The target is a carrier domain-containing protein from Paenibacillus, and the sequence used here may be just one domain of it. The binder is a 120-residue nanobody (VHH), directed at a site made of helices and an adjoining loop.

Target sequence: MSDFELEVRSKLQEIVGGLTSADVSEINDNVDLIQDIGLNSIDMIQLIVIVEQKFQIEIPAEDMIISNFQIYGKVIEYILEKVNVKGGDV

Starting nanobody: EVQLAESGGGLVEPGGSLRLSCAASGRTVSELLMGWGRQAPGKQRELVATILPGDRLLYVDSVKGRFTISRDNAKNTVYLQMNSLKPEDTAVYYCNAIEEVGTVVTELSWGQGTQVTVSS

Predicted complex (target, then binder):
């Protein structure tokens, strides 16, 4: 796992930890933030707002669907893809 | 304090359309994150659509492409245009207001709800 991916994972774990009283220290990629962690609609909006701010990305309209931010590992993959595009040649 | 009043619900056939309205008072809708939720009988209230910062529109998967949220700042009103309605869209629809300060979002209010019934 790259140092960059480790940083993204650390930041996202901190973000999720701030949204729940549950212990997130061993959160894994298959965790459902709504069904397993119990984030409600406001928590999901809060997550999206913080992710854009912390990672300096702008989520496009076609990706603004709740399920894109529901599974922890998919959120990680999404952030890695968007930050690489922002910082890369593409 | 913000007060929200929903209207526009009714009975409609599958495939039909409705336009819901949410009149706001006490605050201006342009300074808030306005949205819609719904609650079907025996189920929890779920997010339907929200206007996020930068006027980006967030939807739940089941309504994306069929429902459109919009805002009229002059009338201090938010709308939900619902097209291609399905029986599973049957629910009480609620308008909500969220305040964003920095990156912190806080739920301010929900309206009283308006019933939408889609039946064959």
């Amino acid at each position: 796992m790259s140092d960059f991916e480790l940083e993204v994972r650390s930041k996202l774990q901190e973000i999720v930890g701030g949204l729940t009283s549950a212990d997130v220290s061993e959160i894994n990629d298959n965790v459902d933030l709504i069904q397993d962690i119990g984030l409600n609609s406001i928590d999901m909006i809060q997550l999206i707002v913080i992710v854009e701010q912390k990672f300096q990305i702008e989520i496009p309209a076609e990706d603004m669907i709740i399920s894109n931010f529901q599974i922890y590992g998919k959120v990680i993959e999404y952030i890695l893809e968007k930050v690489n595009v922002k910082g890369g040649d593409v | 304090e913000v007060q929200l009043a929903e209207s526009g619900g009714g009975l409609v056939e599958p495939g039909g359309s409705l336009r819901l309205s949410c009149a706001a008072s006490g605050r201006t809708v342009s300074e808030l994150l306005m949205g819609w939720g719904r609650q079907a009988p025996g189920k929890q209230r779920e997010l339907v659509a929200t206007i996020l910062p930068g006027d980006r529109l967030l939807y739940v998967d089941s309504v994306k492409g069929r429902f459109t949220i919009s805002r009229d700042n002059a009338k201090n009103t938010v709308y939900l245009q619902m097209n291609s309605l399905k029986p599973e869209d049957t629910a009480v629809y609620y308008c909500n207001a969220i305040e964003e300060v920095g990156t912190v979002v806080t739920e301010l209010s929900w309206g009283q709800g308006t019933q939408v019934t889609v039946s064959s």

On the target, the site includes a helical stretch from S41 to Q53, rich in isoleucine, and a stretch from E58 to S67 that is partly loop. Residues are numbered sequentially along each chain, not by an antibody scheme. Every structure and binding effect described here comes from computation, not from experiment. Changes are always to the nanobody, and each step is compared with the best design so far.

## Step 1: positions 57 and 58

What happens when two CDR2 leucines are shortened, with L57V and L58V?

The variant is predicted to bind worse, so the starting design stays. Binder residue 57 only grazes target M64 in either form. Binder L58, however, nestles among target I48, M64, I65 and I66, and valine gives up I48 while picking up I45. The shorter branch probably fills this hydrophobic patch less well, though the two changes are not tested apart.

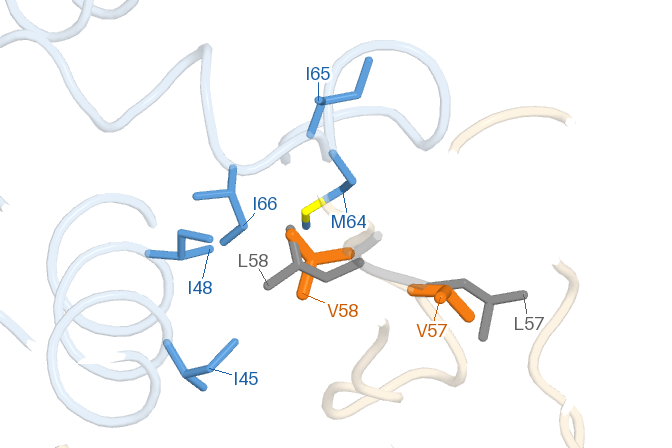
L58V and L57V near target I45, I48, M64, I65 and I66, with old side chains in gray, new ones in orange and target residues in blue. Throughout, dashed lines are the polar contacts of just the one model drawn; the discussion ignores those that don't recur across predictions.

## Step 2: positions 98 and 103

How does CDR3 respond to I98V with T103H?

This pair comes out ahead in the prediction and is carried forward. Valine loosens the hold of position 98 on target I42. Histidine keeps threonine's backbone hydrogen bond to target Q46 and its packing against Q53. Elsewhere, binder L52 and V105 now meet target I45, and binder P53 meets target V49. The gain may reflect a slightly different seating of the loops, and neither change can claim it alone.

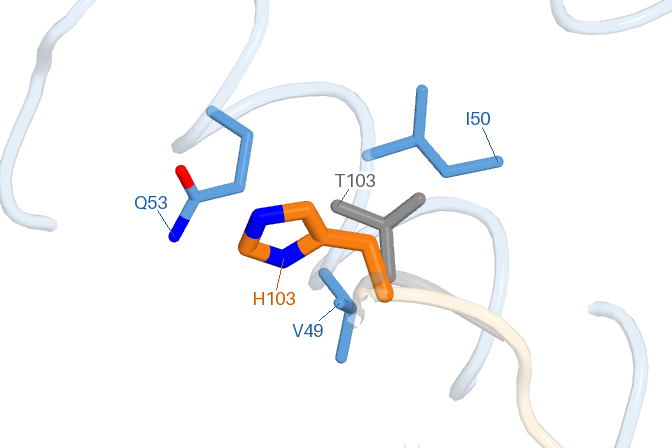
T103H beside target V49, I50 and Q53.

## Step 3: position 58

What does L58P do in CDR2?

It is predicted to bind far worse and is dropped. Leucine lay against target I48, M64, I65 and I66, but the proline variant has no reliable modelled placement. Proline lacks leucine's reach and constrains the backbone, right beside binder Y59, whose main chain hydrogen-bonds to that of target M64 and I66. Either effect could explain the loss.

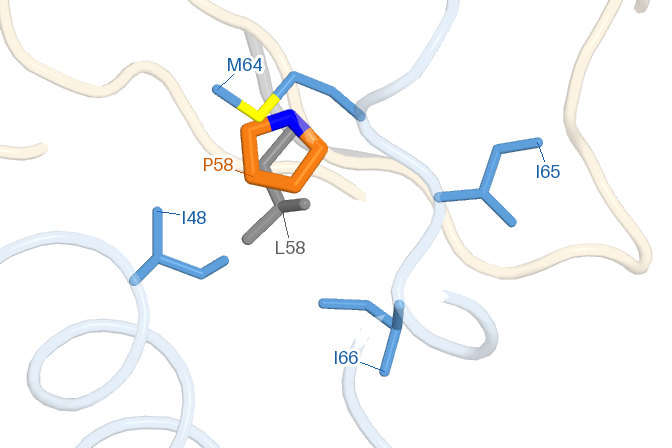
L58P with target I48, M64, I65 and I66.

## Step 4: positions 33, 52 and 59

What follows from combining L33P in CDR1 with L52A and Y59A in CDR2?

The trio falls far behind in the prediction and is discarded. Binder L33 had brushed target I45, binder L52 had rested on I45 and M64, and binder Y59 had supplied backbone hydrogen bonds. No convincing complex emerges for the variant. Lost hydrophobic bulk and a proline-strained loop are both plausible causes, and cannot be separated here.

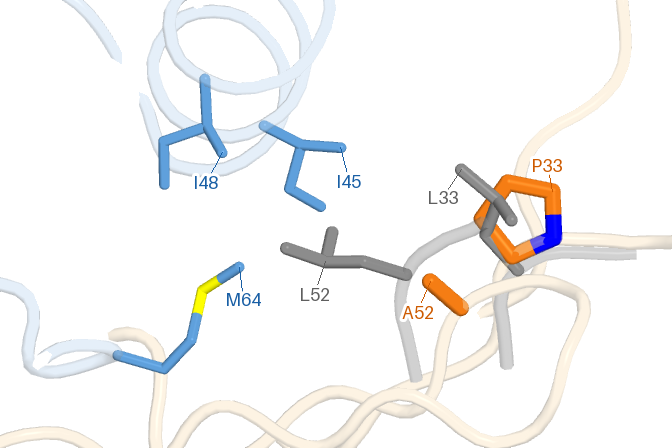
L52A and L33P near target I45, I48 and M64, with the variant laid onto the earlier design's pose.

## Step 5: position 104

What is the effect of V104T, a polar swap of similar shape in CDR3?

Predicted binding is about the same, and valine stays. Both residues merely skim target Q46, so the new hydroxyl seems to have little to gain or disturb. Binder V105 slips off target I45, with no evident overall cost.

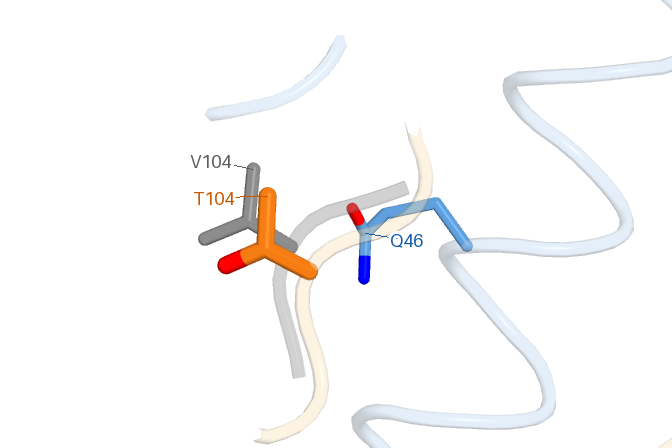
V104T next to target Q46.

## Step 6: positions 103 and 104

How do H103Q and V104Y fare together?

They come out behind in the prediction, and neither is kept. Glutamine preserves the backbone hydrogen bond to target Q46 but loses histidine's packing on target Q53. Tyrosine, for all its size, has no more than valine's glancing contact with Q46. The lost packing is a reasonable suspect, although the tyrosine may contribute.

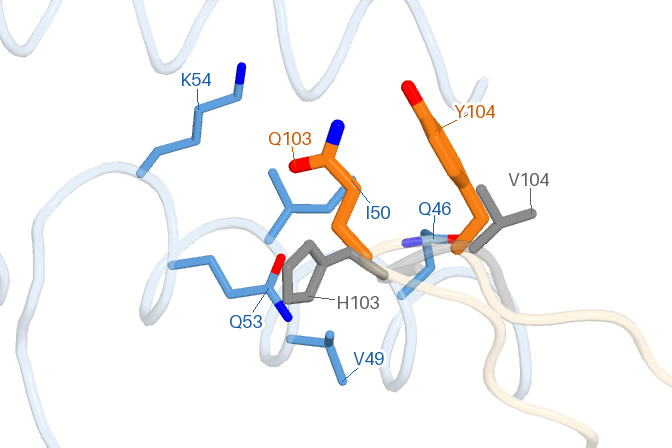
H103Q and V104Y with target Q46, V49, I50, Q53 and K54.

## Step 7: position 54

What happens when G54R puts a long, charged side chain into CDR2?

The design is predicted to bind better and becomes the best so far. Glycine had no lasting contact, whereas arginine forms a salt bridge with target E52. Binder R56 also gains a hydrogen bond to the backbone of target I59, while binder K64 loses one to that of target A61. Target E52 and E58 make this edge of the site acidic, which probably explains the benefit of a flexible positive residue. In later models, R54 pairs with E58.

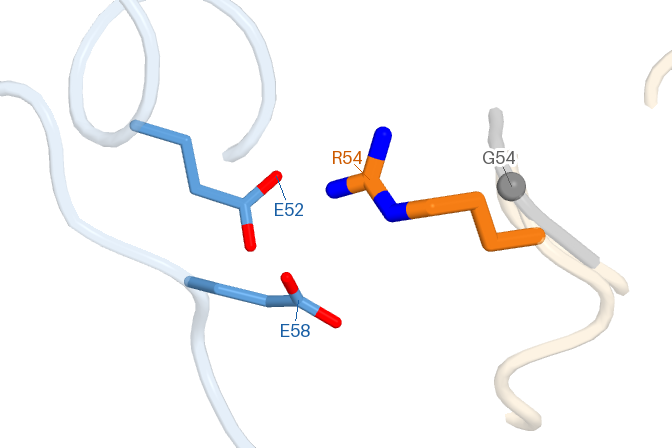
G54R near target E52 and E58.

## Step 8: position 103

How does H103L compare with the histidine it replaces?

Leucine is predicted to bind worse, so histidine remains. Both bond to target Q46 through the backbone and lie against target Q53. Binder V105 loses touch with target V49, and binder K64 regains its bond to target A61. These contacts do not clearly explain the result, but a purely nonpolar side chain may be a poorer neighbour for the target's glutamine.

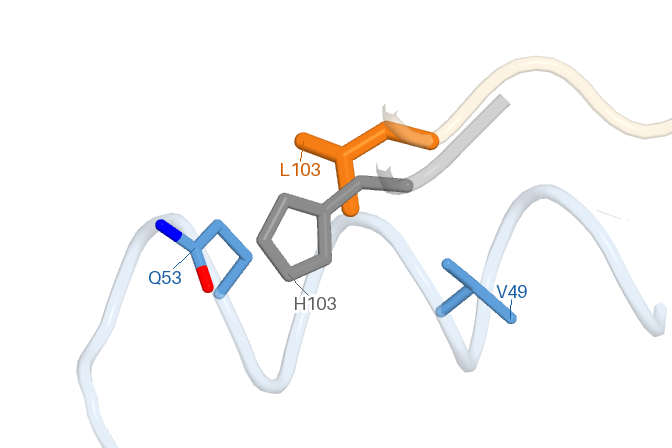
H103L beside target V49 and Q53.

## Step 9: positions 53, 98 and 107

What comes of P53R in CDR2, together with V98M and E107D in CDR3?

The combination comes out ahead in the prediction, and all three changes are carried forward. Where valine hardly reached target I42, the longer methionine lies across both I42 and I45. Binder residue 107 stays against I42, and binder residue 53 has no consistent contact before or after. Meanwhile, binder L47 leaves target I45 and I66, and binder L52 eases off target M64. Methionine's added hydrophobic coverage is the most visible explanation, but this step does not isolate it.

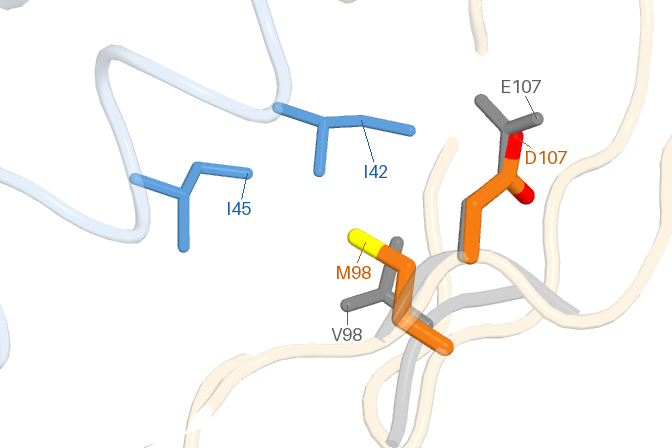
V98M and E107D with target I42 and I45.

## Step 10: position 107

Binder D107 sits beside an isoleucine, so what does D107M do?

It is predicted to bind worse, and aspartate is retained. Both side chains pack against target I42. The variant even adds contacts, between binder L47 and target I45 and between binder D61 and target S67, so contacts do not account for the loss. The acidic group may suit a partly exposed position or help shape CDR3.

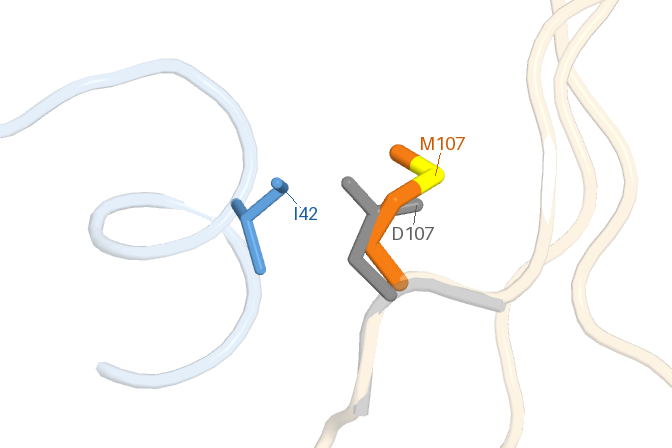
D107M against target I42.

## Step 11: positions 103 and 105

What if H103T restores the original threonine, alongside V105I?

The pair comes out roughly level in the prediction and is not adopted. Threonine keeps the contacts with target Q46 and Q53 and adds V49. Isoleucine, like valine, packs on target I45 and Q46 and makes a backbone hydrogen bond to Q46. Both substitutions seem tolerated, unless their effects cancel.

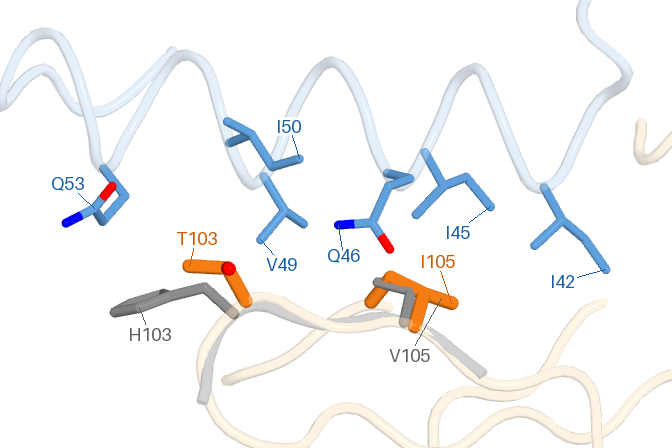
V105I and H103T with target I42, I45, Q46, V49, I50 and Q53.

## Step 12: positions 50, 58 and 103

How does the design take T50N and L58R in CDR2, plus H103V in CDR3?

It is predicted to bind far worse and is set aside. Binder T50 had packed on target I45, binder L58 on the patch around target M64, and binder H103 on target Q53. The variant cannot be placed on the target with confidence. A charge at position 58, among nonpolar residues, is a likely problem, though the other changes may share the blame.

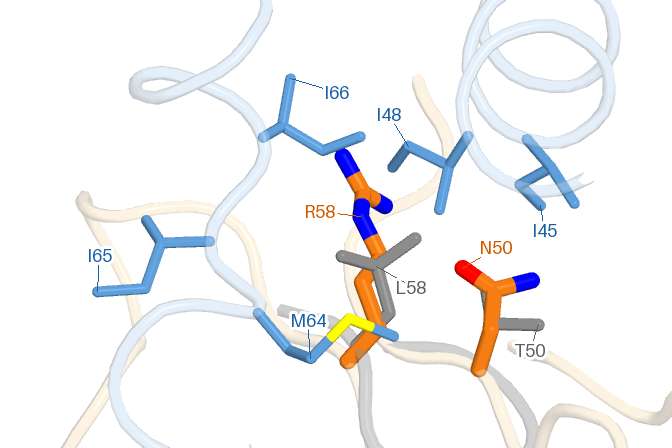
L58R and T50N near target I45, I48, M64, I65 and I66, with the variant laid onto the earlier design's pose.

## Step 13: position 52

By now binder L52 only lightly touches target I45 and M64, so what does L52D do?

This single change lands far behind in the prediction, and leucine stays. Aspartate makes no stable contact, and its neighbours suffer too: binder T50 leaves target I45, binder R54 loses its salt bridge with target E58, and binder R56 loses its bond to the backbone of target I59. Leucine probably supports the arrangement of CDR2, and a negative charge fits poorly near a hydrophobic surface with an acidic rim. A lightly contacting residue can still matter greatly.

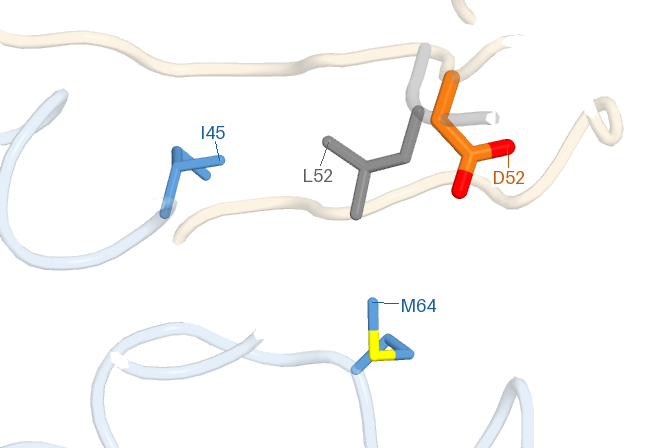
L52D near target I45 and M64.

## Step 14: positions 59 and 105

What results from Y59N in CDR2, paired with V105I?

The variant is predicted to bind about equally well, leaving the best design so far unchanged. Asparagine keeps tyrosine's hydrogen bonds to target M64 and I66. These run from main chain to main chain, which may be why the ring is dispensable. Isoleucine retains valine's contacts and reaches target V49, as does binder H103, without a clear net benefit.

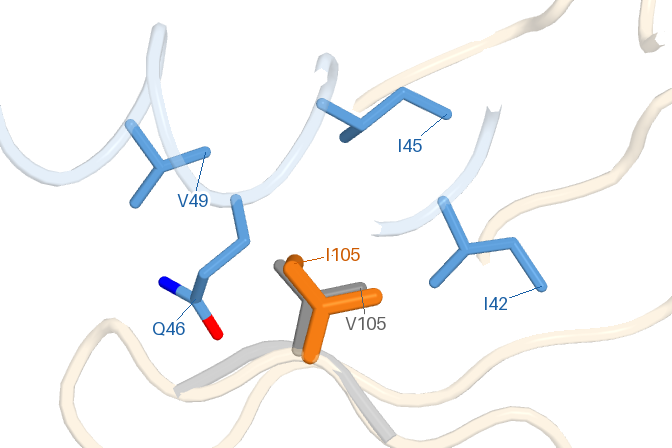
V105I with target I42, I45, Q46 and V49.

## Step 15: positions 98 and 105

What is the outcome of M98E with V105L?

Binding is predicted to be far worse, and both changes are dropped. Glutamate still touches target I42 but loses I45, while leucine keeps valine's contacts with I45 and Q46. Binder V60 and E100 lose their packing on target I66 and V49, respectively, and gains at binder L47, L52 and D61 do not compensate. A carboxylate beside the target's isoleucines is the likelier cause, although leucine's different branching could also count.

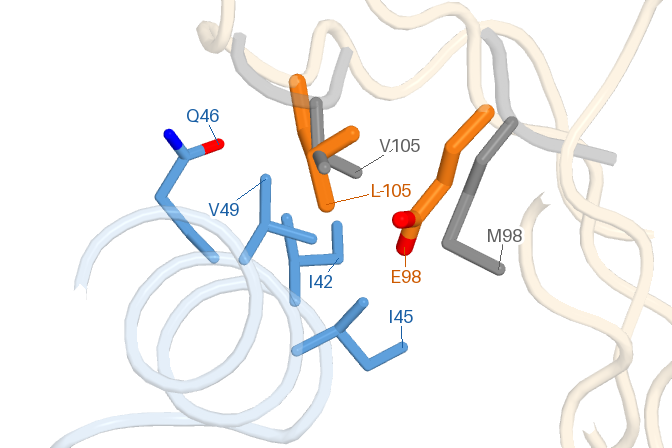
V105L and M98E with target I42, I45, Q46 and V49.

## Step 16: positions 98, 103 and 107

How do M98L, H103G and D107E work as a set?

They come out behind in the prediction and are not kept. Leucine still covers target I42 and I45, and glutamate still meets I42. Glycine retains the backbone bond to target Q46 but has no side chain to lay against Q53. Binder L47, L52 and D61 gain contacts, while binder V60 loses one. The missing Q53 packing echoes step 6, though again it is not isolated.

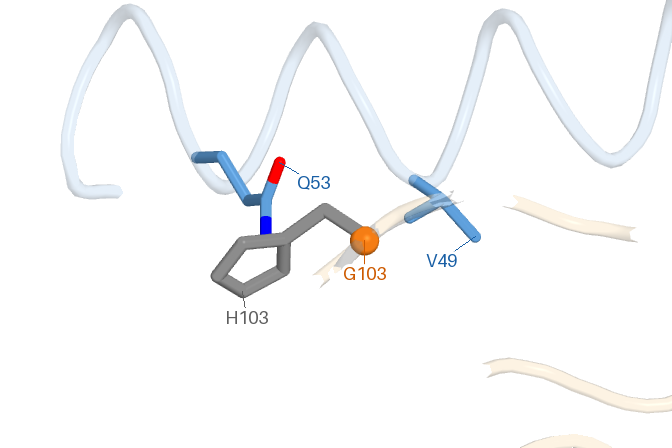
H103G near target V49 and Q53.

## The resulting design

The best design overall is the one from step 9. It differs from the start by P53R, G54R, I98M, T103H and E107D, is predicted to bind far better, and has a confidently modelled interface.

Final nanobody: EVQLAESGGGLVEPGGSLRLSCAASGRTVSELLMGWGRQAPGKQRELVATILRRDRLLYVDSVKGRFTISRDNAKNTVYLQMNSLKPEDTAVYYCNAMEEVGHVVTDLSWGQGTQVTVSS

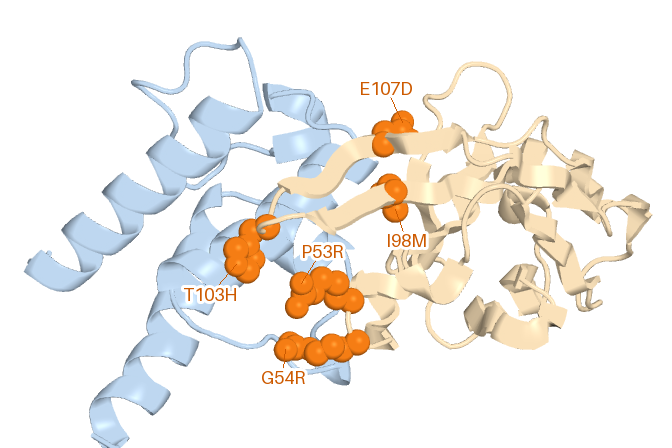
The whole final complex, with the target in pale blue, the binder in pale orange and the side chains that differ from the start as orange spheres.

## What this target wants

The predictions favor nonpolar side chains over the target's hydrophobic core. Binder L58 fits among target I48, M64, I65 and I66, with binder L52 apparently supporting CDR2. Binder M98 spans target I42 and I45, and valine or isoleucine at binder position 105 covers I45.

Around that core, they favor arginines at binder positions 54 and 56, facing target E58 and E52. Binder position 103 does best with a polar residue that packs on target Q53, such as histidine or threonine, and aspartate is preferred to methionine at 107. Backbone hydrogen bonds from binder residues 47, 59, 103 and 105 complete the modelled interface, and asparagine can stand in for tyrosine at 59.

The predictions argue most clearly against proline at binder position 58, aspartate at 52 and leucine at 103. On the weaker evidence of combined changes, they also discourage a shorter or charged residue at 58, an acid at 98, and anything at 103 that gives up contact with target Q53.